# Reading a nanobody interface on a DUF5069 domain protein

## How the starting design sits

The target is a DUF5069 domain-containing protein from Verrucomicrobiota. The binder is a nanobody, a single antibody domain that grips with three loops, CDR1 to CDR3. Residues are numbered sequentially along each chain.

Target sequence: MSFPIRSPRDTVGGIMVFGRILDKIRLNASEGLPPGYHLGIIAGKRTFDDRVCTLLGVTFEALSARVLDGGTDEELLEWCFQNGRKPDPEHIELFNGFMMKRGWRDVATSGLIQQRAEAGLGHREDLVTFFDLMDTEEGRAA

Starting binder sequence: QVQLQESGGGLVQAGGSLRLSCAASGSISSIDLAGWYRQAPGKQREFVAISWKTGTLYAGSVKGRFTISRDNAKNTVYLQMNSLEPEDTAVYYCNVRSGRRSYWGQGTQVTVSA

Here is the predicted structure of the unmutated complex.
């Protein structure tokens, strides 16, 4: 494991970001989250955590409570299907495509450029999505 | 510009100890997140220890044997490695985050012989 929170590109049941959310919830319950890492909902913002919960039809609060009762990643995803909804394969494809490209030629591009510069990576014009930036900051990519 | 310099690596027999240091040069306002990572030949880089104001996390394979610490006055991060095993052989990298900026050292070799 190159960082204690997995890449947002990693999938559980074919769904990106979900496993990363589980890592953050588990870490927060044990050691707390490092600075710069957030869980769940931020008022007035569509966080990645919020978007995953919307896809699965569960609240972040309900998911967080369920994760703290234990279980494998796959058991937790199945719980989301039973207590929310199971997205069909097309919805998963559209969700993953949106998430992996977030920041590239979209309304979030200026925010990406600002966060990249704040991280001391402003010269890295090859980092064109938030997923690119996360993997670089967390040591999974150069 | 901040640069990180690791030192303290070397060759040690199993059961021995080493202390790694990671000194930040340049102007750094705080060390908000400090970490040590390692990479053995042919393997992916893995975390060893990370530390922040209110928490510390160790990889399971080193918990109880390794201790991360810091000296904020010297802007230096340490890794005390005790009860070293051959499986600890790797290049060890320091990582420091100050605000949003993340810095990596160039690495120091640790070799643990049987």
């Amino acid at each position: 494991m190159s960082f204690p929170i997995r890449s947002p590109r990693d999938t559980v049941g074919g769904i990106m970001v979900f496993g990363r959310i589980l890592d953050k919830i588990r870490l927060n319950a044990s050691e707390g989250l490092p600075p710069g890492y957030h869980l769940g909902i931020i008022a007035g913002k569509r966080t990645f955590d919020d978007r995953v919960c919307t896809l699965l039809g569960v609240t972040f609060e309900a998911l967080s409570a369920r994760v703290l009762d234990g279980g494998t990643d796959e058991e937790l995803l199945e719980w989301c299907f039973q207590n929310g909804r199971k997205p069909d394969p097309e919805h998963i494809e559209l969700f993953n495509g949106f998430m992996m490209k977030r920041g590239w030629r979209d309304v979030a591009t200026s925010g990406l450029i600002q966060q990249r510069a704040e991280a001391g990576l402003g010269h890295r014009e090859d980092l064109v999505t938030f997923f690119d930036l996360m993997d670089t900051e967390e040591g999974r990519a150069a | 510009q901040v640069q990180l310099q690791e030192s303290g690596g070397g060759l040690v027999q199993a059961g021995g100890s080493l202390r790694l240091s990671c000194a930040a040069s340049g102007s750094i306002s705080s060390i908000d997140l400090a970490g040590w990572y390692r990479q053995a030949p042919g393997k992916q880089r893995e975390f060893v220890a990370i530390s922040w104001k209110t928490g510390t996390l160790y990889a399971g394979s080193v918990k109880g044997r390794f201790t991360i610490s810091r000296d904020n006055a010297k802007n230096t991060v340490y890794l005390q490695m005790n009860s070293l095993e051959p499986e600890d052989t790797a290049v060890y990298y320091c990582n420091v985050r100050s605000g949003r900026r993340s810095y990596w050292g160039q690495g120091t070799q640790v070799t643990v012989s049987a």

Everything here is computed, not measured: both the structures and the verdicts on binding come from a model's view of the interface.

In the starting pose, binder Trp52 (CDR2) covers a target loop running from Glu31 to Pro35, and its side chain hydrogen-bonds to the backbone of Leu33. Binder Leu33 (CDR1) rests on target Pro34. Ile50 and Leu57 (CDR2) and Phe47 (framework) meet the target's N-terminal end around Pro4. In CDR3, Arg100 forms a salt bridge with target Glu137, and Arg101 lies against Gly120. This is the first parent sequence; each variant is compared with whichever parent is current.

## The CDR3 arginines and the CDR2 loop

Problem: Does Arg97Tyr with Arg101Val improve predicted binding to the target? Arg97 only grazes target Pro35, Tyr37 and Glu137, while Arg101 sits against Gly120.

Solution: No, the model predicts much worse binding, and neither new side chain gets a reliable placement. Both substitutions remove positive charge near an acidic stretch of the target, which probably hurts. The parent sequence stays.

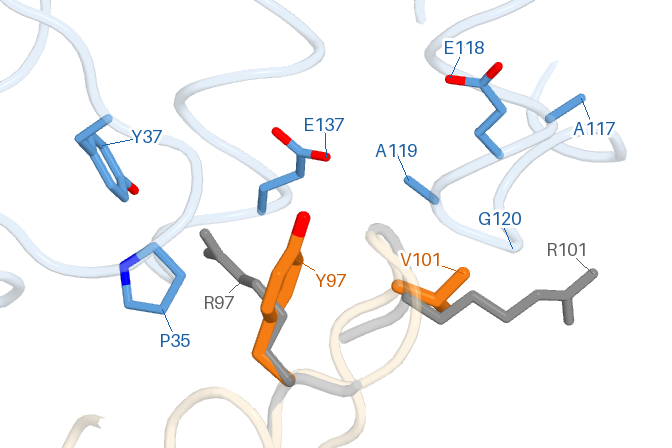
Arg97Tyr and Arg101Val beside target Glu118, Gly120 and Glu137, with old side chains gray, new ones orange and target residues blue. Only one of the repeated predictions is pictured each time, with dashes for its possible hydrogen bonds; the text follows the consensus of the predictions, so the two can differ.

Problem: With respect to the target, is the Trp52Tyr, Arg97Phe, Arg101Asn variant predicted to bind more tightly than the parent sequence? Trp52 spans target Glu31 to Pro35; the two arginines have the contacts just described.

Solution: No; predicted binding is far weaker, with no dependable pose. Both arginine charges are lost again, a likely handicap, but the part played by Tyr52 can't be separated out. The parent is unchanged.

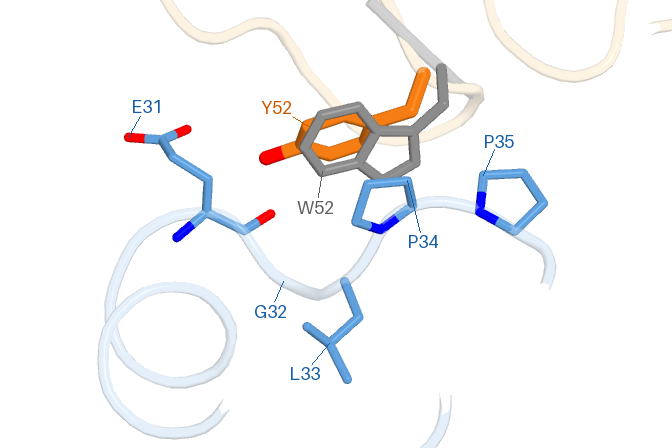
Trp52Tyr at the target loop from Glu31 to Pro35.

Problem: Is it true that Thr54His plus Arg97Asn would leave predicted binding to the target unaffected? Thr54 brushes target Glu31, and Arg97 lightly touches Pro35, Tyr37 and Glu137.

Solution: No, binding would drop sharply, by the model's estimate, and the interface is no longer placed with confidence. Asn97 is polar but uncharged, so it can't replace arginine's attraction to nearby acidic residues. That may contribute, though His54 changed too. The parent holds.

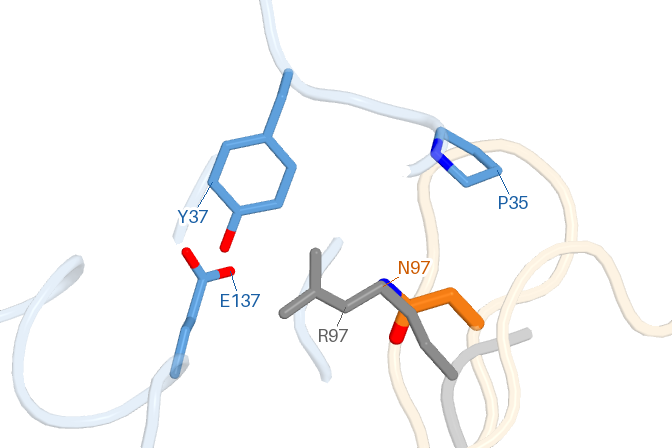
Arg97Asn near target Pro35, Tyr37 and Glu137.

## CDR1 and CDR2 around the proline loop

Problem: Tighter or looser predicted binding after Leu33Val and Trp52Leu? Leu33 rests on target Pro34, next to the broad contact that Trp52 makes with the same loop.

Solution: Much looser, according to the prediction, and the model can't settle the new side chains. Leu52 is greasy but has neither an aromatic ring nor a hydrogen-bonding group, a plausible cause of the loss. The parent sequence remains in place.

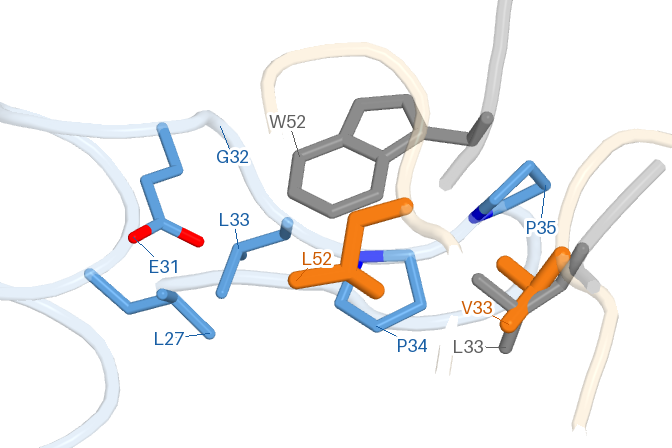
Trp52Leu and Leu33Val facing target Gly32, Leu33, Pro34 and Pro35.

Problem: How's predicted binding affected by Gly55Trp and Leu57Phe? Gly55 skims target Glu31, while Leu57 nestles against Pro4 and Leu27.

Solution: Negatively, and by a wide margin in the prediction; no trustworthy pose emerges. Both substitutions add bulk to one short loop, so crowding is a reasonable guess. The parent carries on as before.

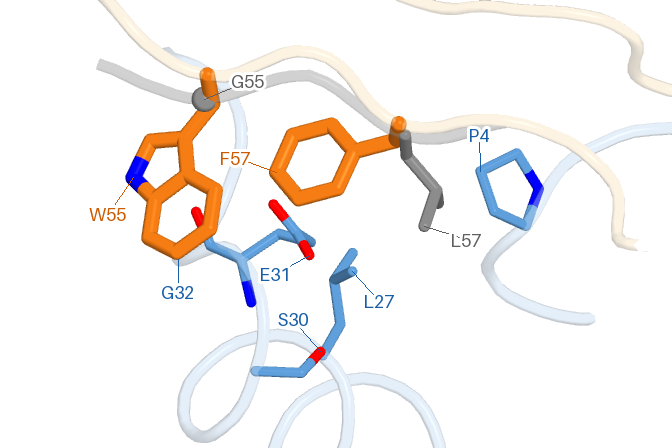
Leu57Phe and Gly55Trp near target Pro4, Leu27 and Glu31.

Problem: Does Asp32Ser combined with Leu33Phe improve predicted binding to the target? Asp32 lightly touches target Pro35, and its neighbor Leu33 sits on Pro34.

Solution: No, it makes predicted binding much worse, and the interface is left unresolved. Phe33 is larger and Ser32 has lost a negative charge; either could matter, and this variant can't say which. The parent is kept.

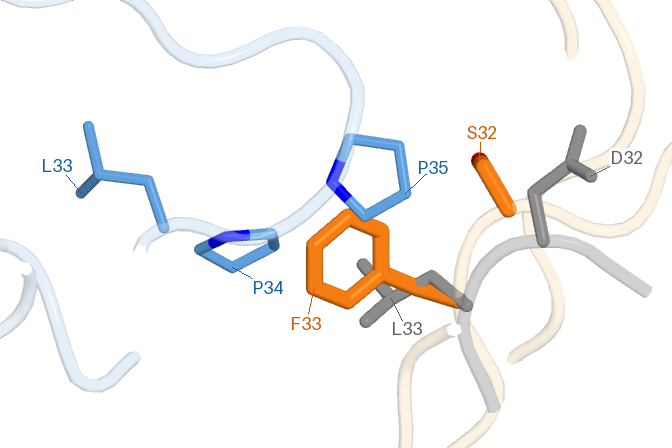
Leu33Phe and Asp32Ser at target Leu33, Pro34 and Pro35.

## CDR1 together with its neighbors

Problem: With respect to the target, is the Leu33Ile, Arg100Asp, Ser102Arg variant predicted to bind more tightly than the parent sequence? Leu33 covers target Pro34, Arg100 packs on Glu118 and pairs with Glu137, and Ser102 grazes Ala119.

Solution: No; binding is predicted to be far weaker, without a credible pose. Asp100 puts a negative charge where a positive one faced two glutamates, so repulsion is the likeliest problem. The parent stands.

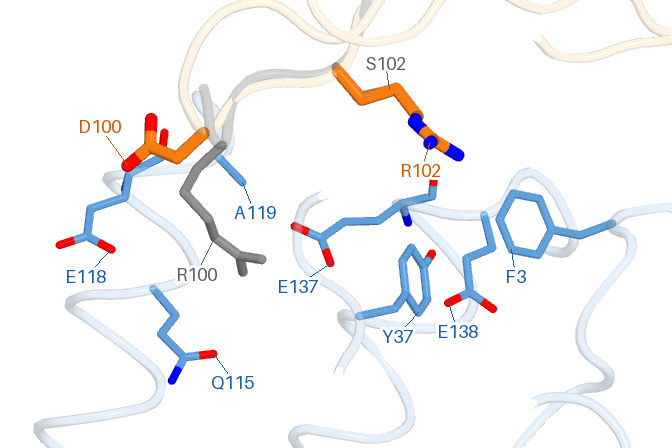
Arg100Asp and Ser102Arg among target Glu118, Ala119, Glu137 and Glu138.

Problem: Is it true that Asp32Asn, Leu33Phe and Thr56Ser would leave predicted binding to the target unaffected? Asp32 brushes target Pro35, Leu33 rests on Pro34, and Thr56 skims Glu31.

Solution: No, the model expects a large drop and can't place the changed residues. Phe33 may simply be too big for its spot, but Asn32 also removes a charge, so the cause stays open. The parent doesn't change.

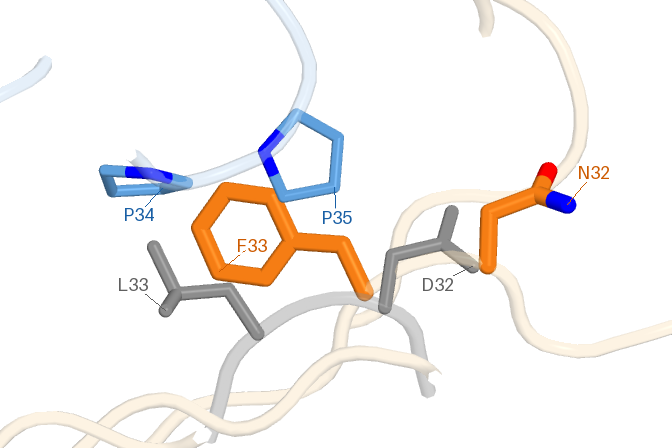
Leu33Phe and Asp32Asn beside target Pro34 and Pro35.

Problem: Tighter or looser predicted binding after Leu33Thr, Ile50Leu and Thr56Ser? Leu33 lies on target Pro34, Ile50 on Pro4, and Thr56 just reaches Glu31.

Solution: Tighter, the model predicts, and all three substitutions carry forward into a new parent sequence. The whole binder shifts. Leu50 now meets target Pro34, Thr33 only grazes Pro35, and Ser56 still skims Glu31. The Tyr37 side chain gains a hydrogen bond to the backbone of Glu137, and Gln44 reaches Arg140 and Ala141. In exchange, Trp52 loses Glu31 and its hydrogen bond, and Phe47 loses a backbone hydrogen bond to Met1. The new framework contacts may pay for those losses, but no single substitution can take the credit.

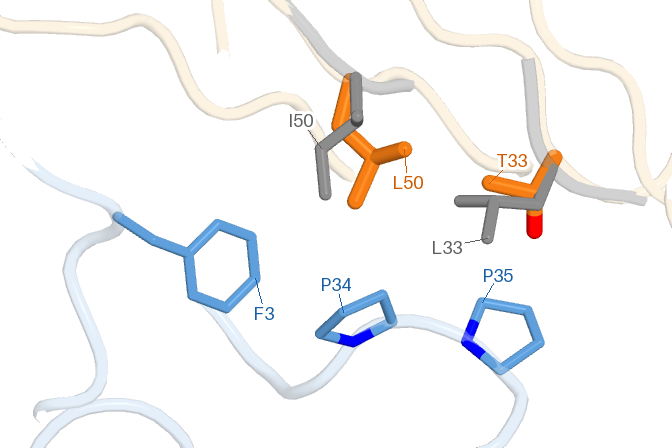
Ile50Leu and Leu33Thr near target Phe3, Pro34 and Pro35, with the old binder laid onto the new pose.

## The base of CDR3 and the CDR2 aromatic

Problem: How's predicted binding affected by Asn95Trp and Arg100Met? Asn95 has no steady contact with the target, and in the shifted pose Arg100 only grazes Glu118.

Solution: Negatively, with a large predicted loss and no reliable pose. Met100 can't offer a positive charge to Glu118, which may matter, though the bulky Trp95 is an equally open suspect. The parent is retained.

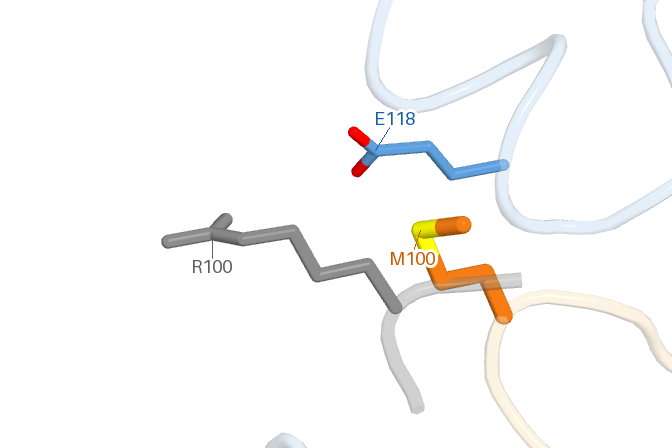
Arg100Met next to target Glu118.

Problem: Does Thr33Val with Trp52Tyr improve predicted binding to the target? Thr33 barely reaches target Pro35, while Trp52 packs on Leu33, Pro34 and Pro35.

Solution: Yes, by a large predicted margin, and both substitutions join the parent sequence. Val33 now packs properly on Pro35. Tyr52 keeps the proline contacts, adds Gly32 and hydrogen-bonds to its backbone. Elsewhere, Leu50 gains Phe3 and the Thr54 side chain hydrogen-bonds to the backbone of Glu31, while Gln44 loses Arg140 and Trp104 loses Leu121. A greasier residue 33 against proline plausibly helps, but the pair was tested together.

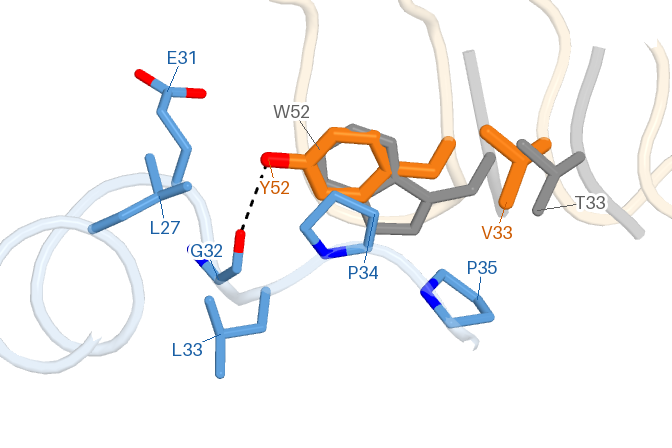
Trp52Tyr and Thr33Val at the target loop from Glu31 to Pro35.

Problem: With respect to the target, is the Tyr52Asn, Arg97Leu, Ser102Glu variant predicted to bind more tightly than the parent sequence? Tyr52 holds the Gly32 to Pro35 loop, Arg97 packs on Pro35, and Ser102 touches Ala119 while its backbone hydrogen-bonds with that of Glu118.

Solution: No; predicted binding is much weaker, and the pose falls apart. Asn52 gives up the aromatic ring, Leu97 the positive charge, and Glu102 adds a negative charge near Glu118. Any of these could hurt. The parent is untouched.

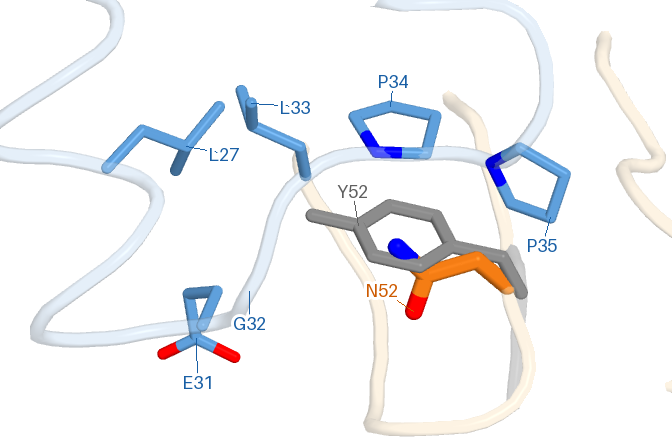
Tyr52Asn facing target Gly32, Leu33, Pro34 and Pro35.

## The inner faces of CDR1 and CDR2

Problem: Is it true that Val33Phe and Leu50Ile would leave predicted binding to the target unaffected? Val33 packs on target Pro35, and Leu50 on Phe3 and Pro34.

Solution: No, binding would drop steeply in the model, which finds no convincing arrangement. Since both new residues are hydrophobic, size and shape are likelier culprits than polarity. The parent stays put.

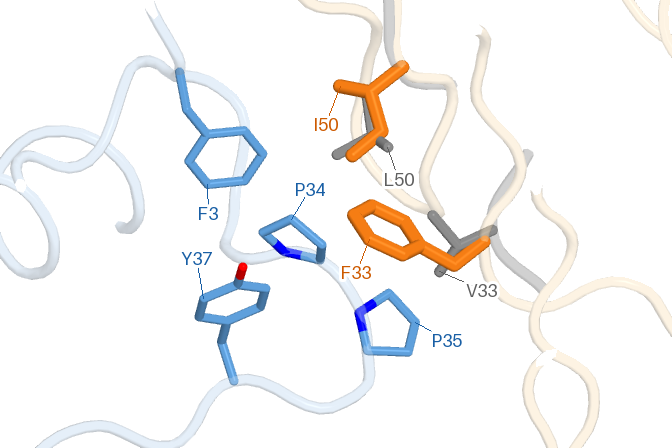
Leu50Ile and Val33Phe near target Phe3, Pro34 and Pro35.

Problem: Tighter or looser predicted binding after Tyr52Asp and Ser56Asn? Tyr52 packs along target Gly32 to Pro35 and hydrogen-bonds to the backbone of Gly32; Ser56 skims Glu31.

Solution: Looser by a wide margin, the model predicts, with no settled pose. Asp52 swaps an aromatic ring for a small charged group, probably a poor match for a proline-rich surface. The parent is still current.

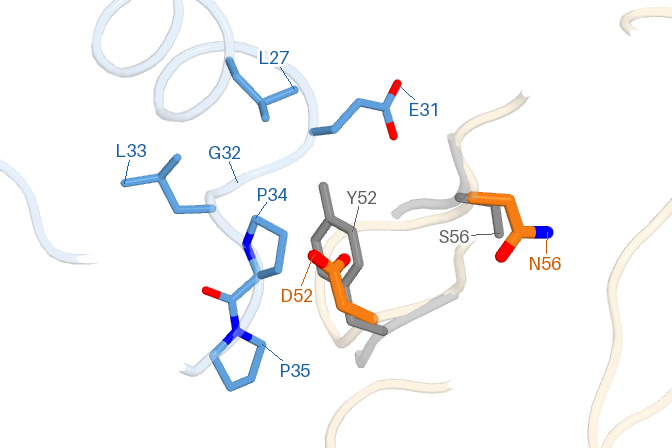
Tyr52Asp and Ser56Asn around target Glu31, Gly32 and Pro34.

Problem: How's predicted binding affected by Tyr52His and Thr54Tyr? Tyr52 has the loop contacts just described, and the Thr54 side chain hydrogen-bonds to the backbone of target Glu31.

Solution: Negatively, with a large predicted penalty and an uncertain interface. His52 is aromatic but smaller and more polar than tyrosine, and Tyr54 is much bulkier than threonine. The contacts don't show which matters more. The parent remains.

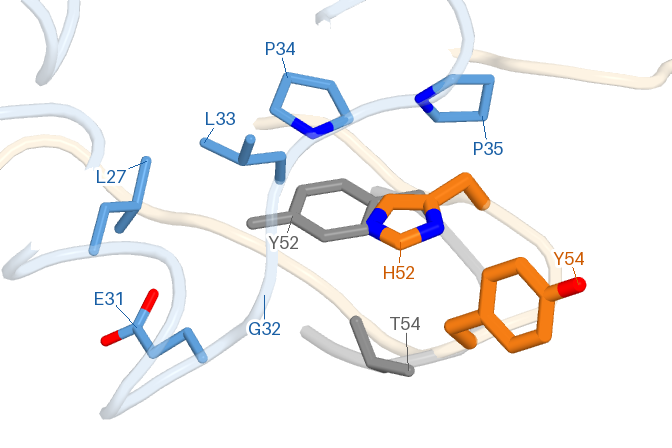
Tyr52His and Thr54Tyr at target Glu31, Gly32 and Pro35.

## The CDR3 edge and the CDR2 platform

Problem: Does Arg97Thr with Ser102Trp improve predicted binding to the target? Arg97 packs on target Pro35; Ser102 sits on Ala119, its backbone paired with that of Glu118.

Solution: No, it makes predicted binding far worse, and the model has no confidence in the new placement. Trp102 may be too large for a spot where a small serine sits close to the target, but Arg97 is lost as well. The parent is kept as is.

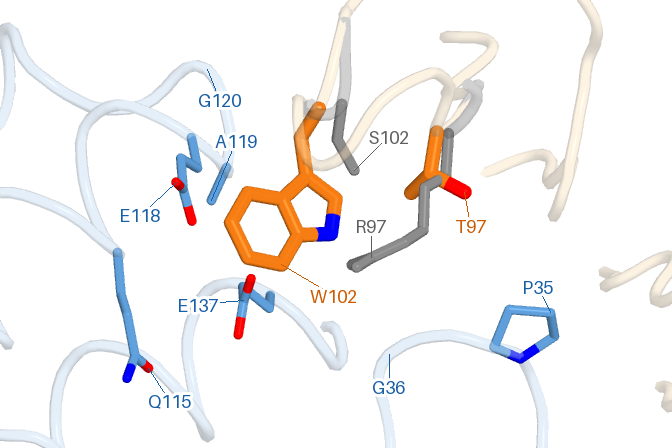
Ser102Trp and Arg97Thr beside target Pro35, Glu118 and Ala119.

Problem: With respect to the target, is the Tyr52Trp, Leu57His variant predicted to bind more tightly than the parent sequence? Tyr52 packs on target Gly32 to Pro35 and hydrogen-bonds to the Gly32 backbone; Leu57 touches Pro4, Leu27 and Glu31.

Solution: Yes, tighter binding is predicted, and both substitutions are adopted. Trp52 keeps the loop contacts and the hydrogen bond and also reaches Leu27, while His57 keeps only Pro4. Asp32 now packs on Pro35, Tyr37 on Glu138 and Trp104 on Leu121. The larger aromatic surface of Trp52 is a likely contributor, though His57 arrived with it.

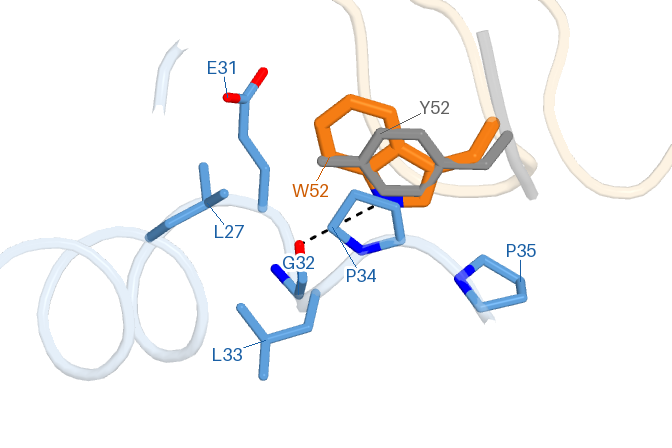
Tyr52Trp over target Leu27, Gly32, Leu33, Pro34 and Pro35.

That last variant is the best design overall, with predicted binding far better than that of the starting one. It differs from the start by Leu33Val, Ile50Leu, Thr56Ser and Leu57His; residue 52 is tryptophan once more, now in a shifted pose.

Best binder sequence: QVQLQESGGGLVQAGGSLRLSCAASGSISSIDVAGWYRQAPGKQREFVALSWKTGSHYAGSVKGRFTISRDNAKNTVYLQMNSLEPEDTAVYYCNVRSGRRSYWGQGTQVTVSA

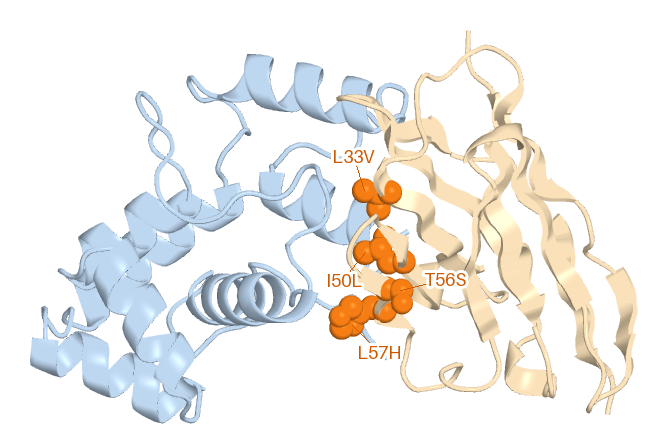
The whole complex, with the target pale blue, the binder pale orange and the side chains that differ from the start shown as orange spheres.

## What this target wants from a binder

Every variant changed several residues at once, so these lessons describe what the predictions favor, not proven effects of single substitutions.

The center is the target's Gly32 to Pro35 loop. At position 52 the predictions favor a large aromatic that can also hydrogen-bond: tryptophan, or tyrosine in the shifted pose. Variants with Leu, Asn, Asp or His there all fared badly. Beside it, position 33 suits a compact hydrophobic residue such as valine, at least in the shifted pose; every variant with Phe33 lost heavily. Leu50 belongs to the improved designs, where it meets Phe3 in the final pose.

At the CDR2 edge, Thr54 seems to earn its place through a hydrogen bond to the Glu31 backbone, and both variants that replaced it lost. Position 57 accepts histidine, while Phe57 failed alongside Trp55.

CDR3 faces acidic residues. The predictions favor keeping Arg100, which ends in a salt bridge with Glu118, and Arg97, which packs on Pro35; every variant that replaced either one did much worse. They also favor a small Ser102, whose backbone pairs with Glu118 and Gly120; Arg, Glu and Trp there all appeared in failed variants. The framework helps too, with Tyr37, Phe47 and Trp104 all touching the target. Above all, the predictions advise against adding negative charge near the glutamates or trading the aromatic at 52 for something small.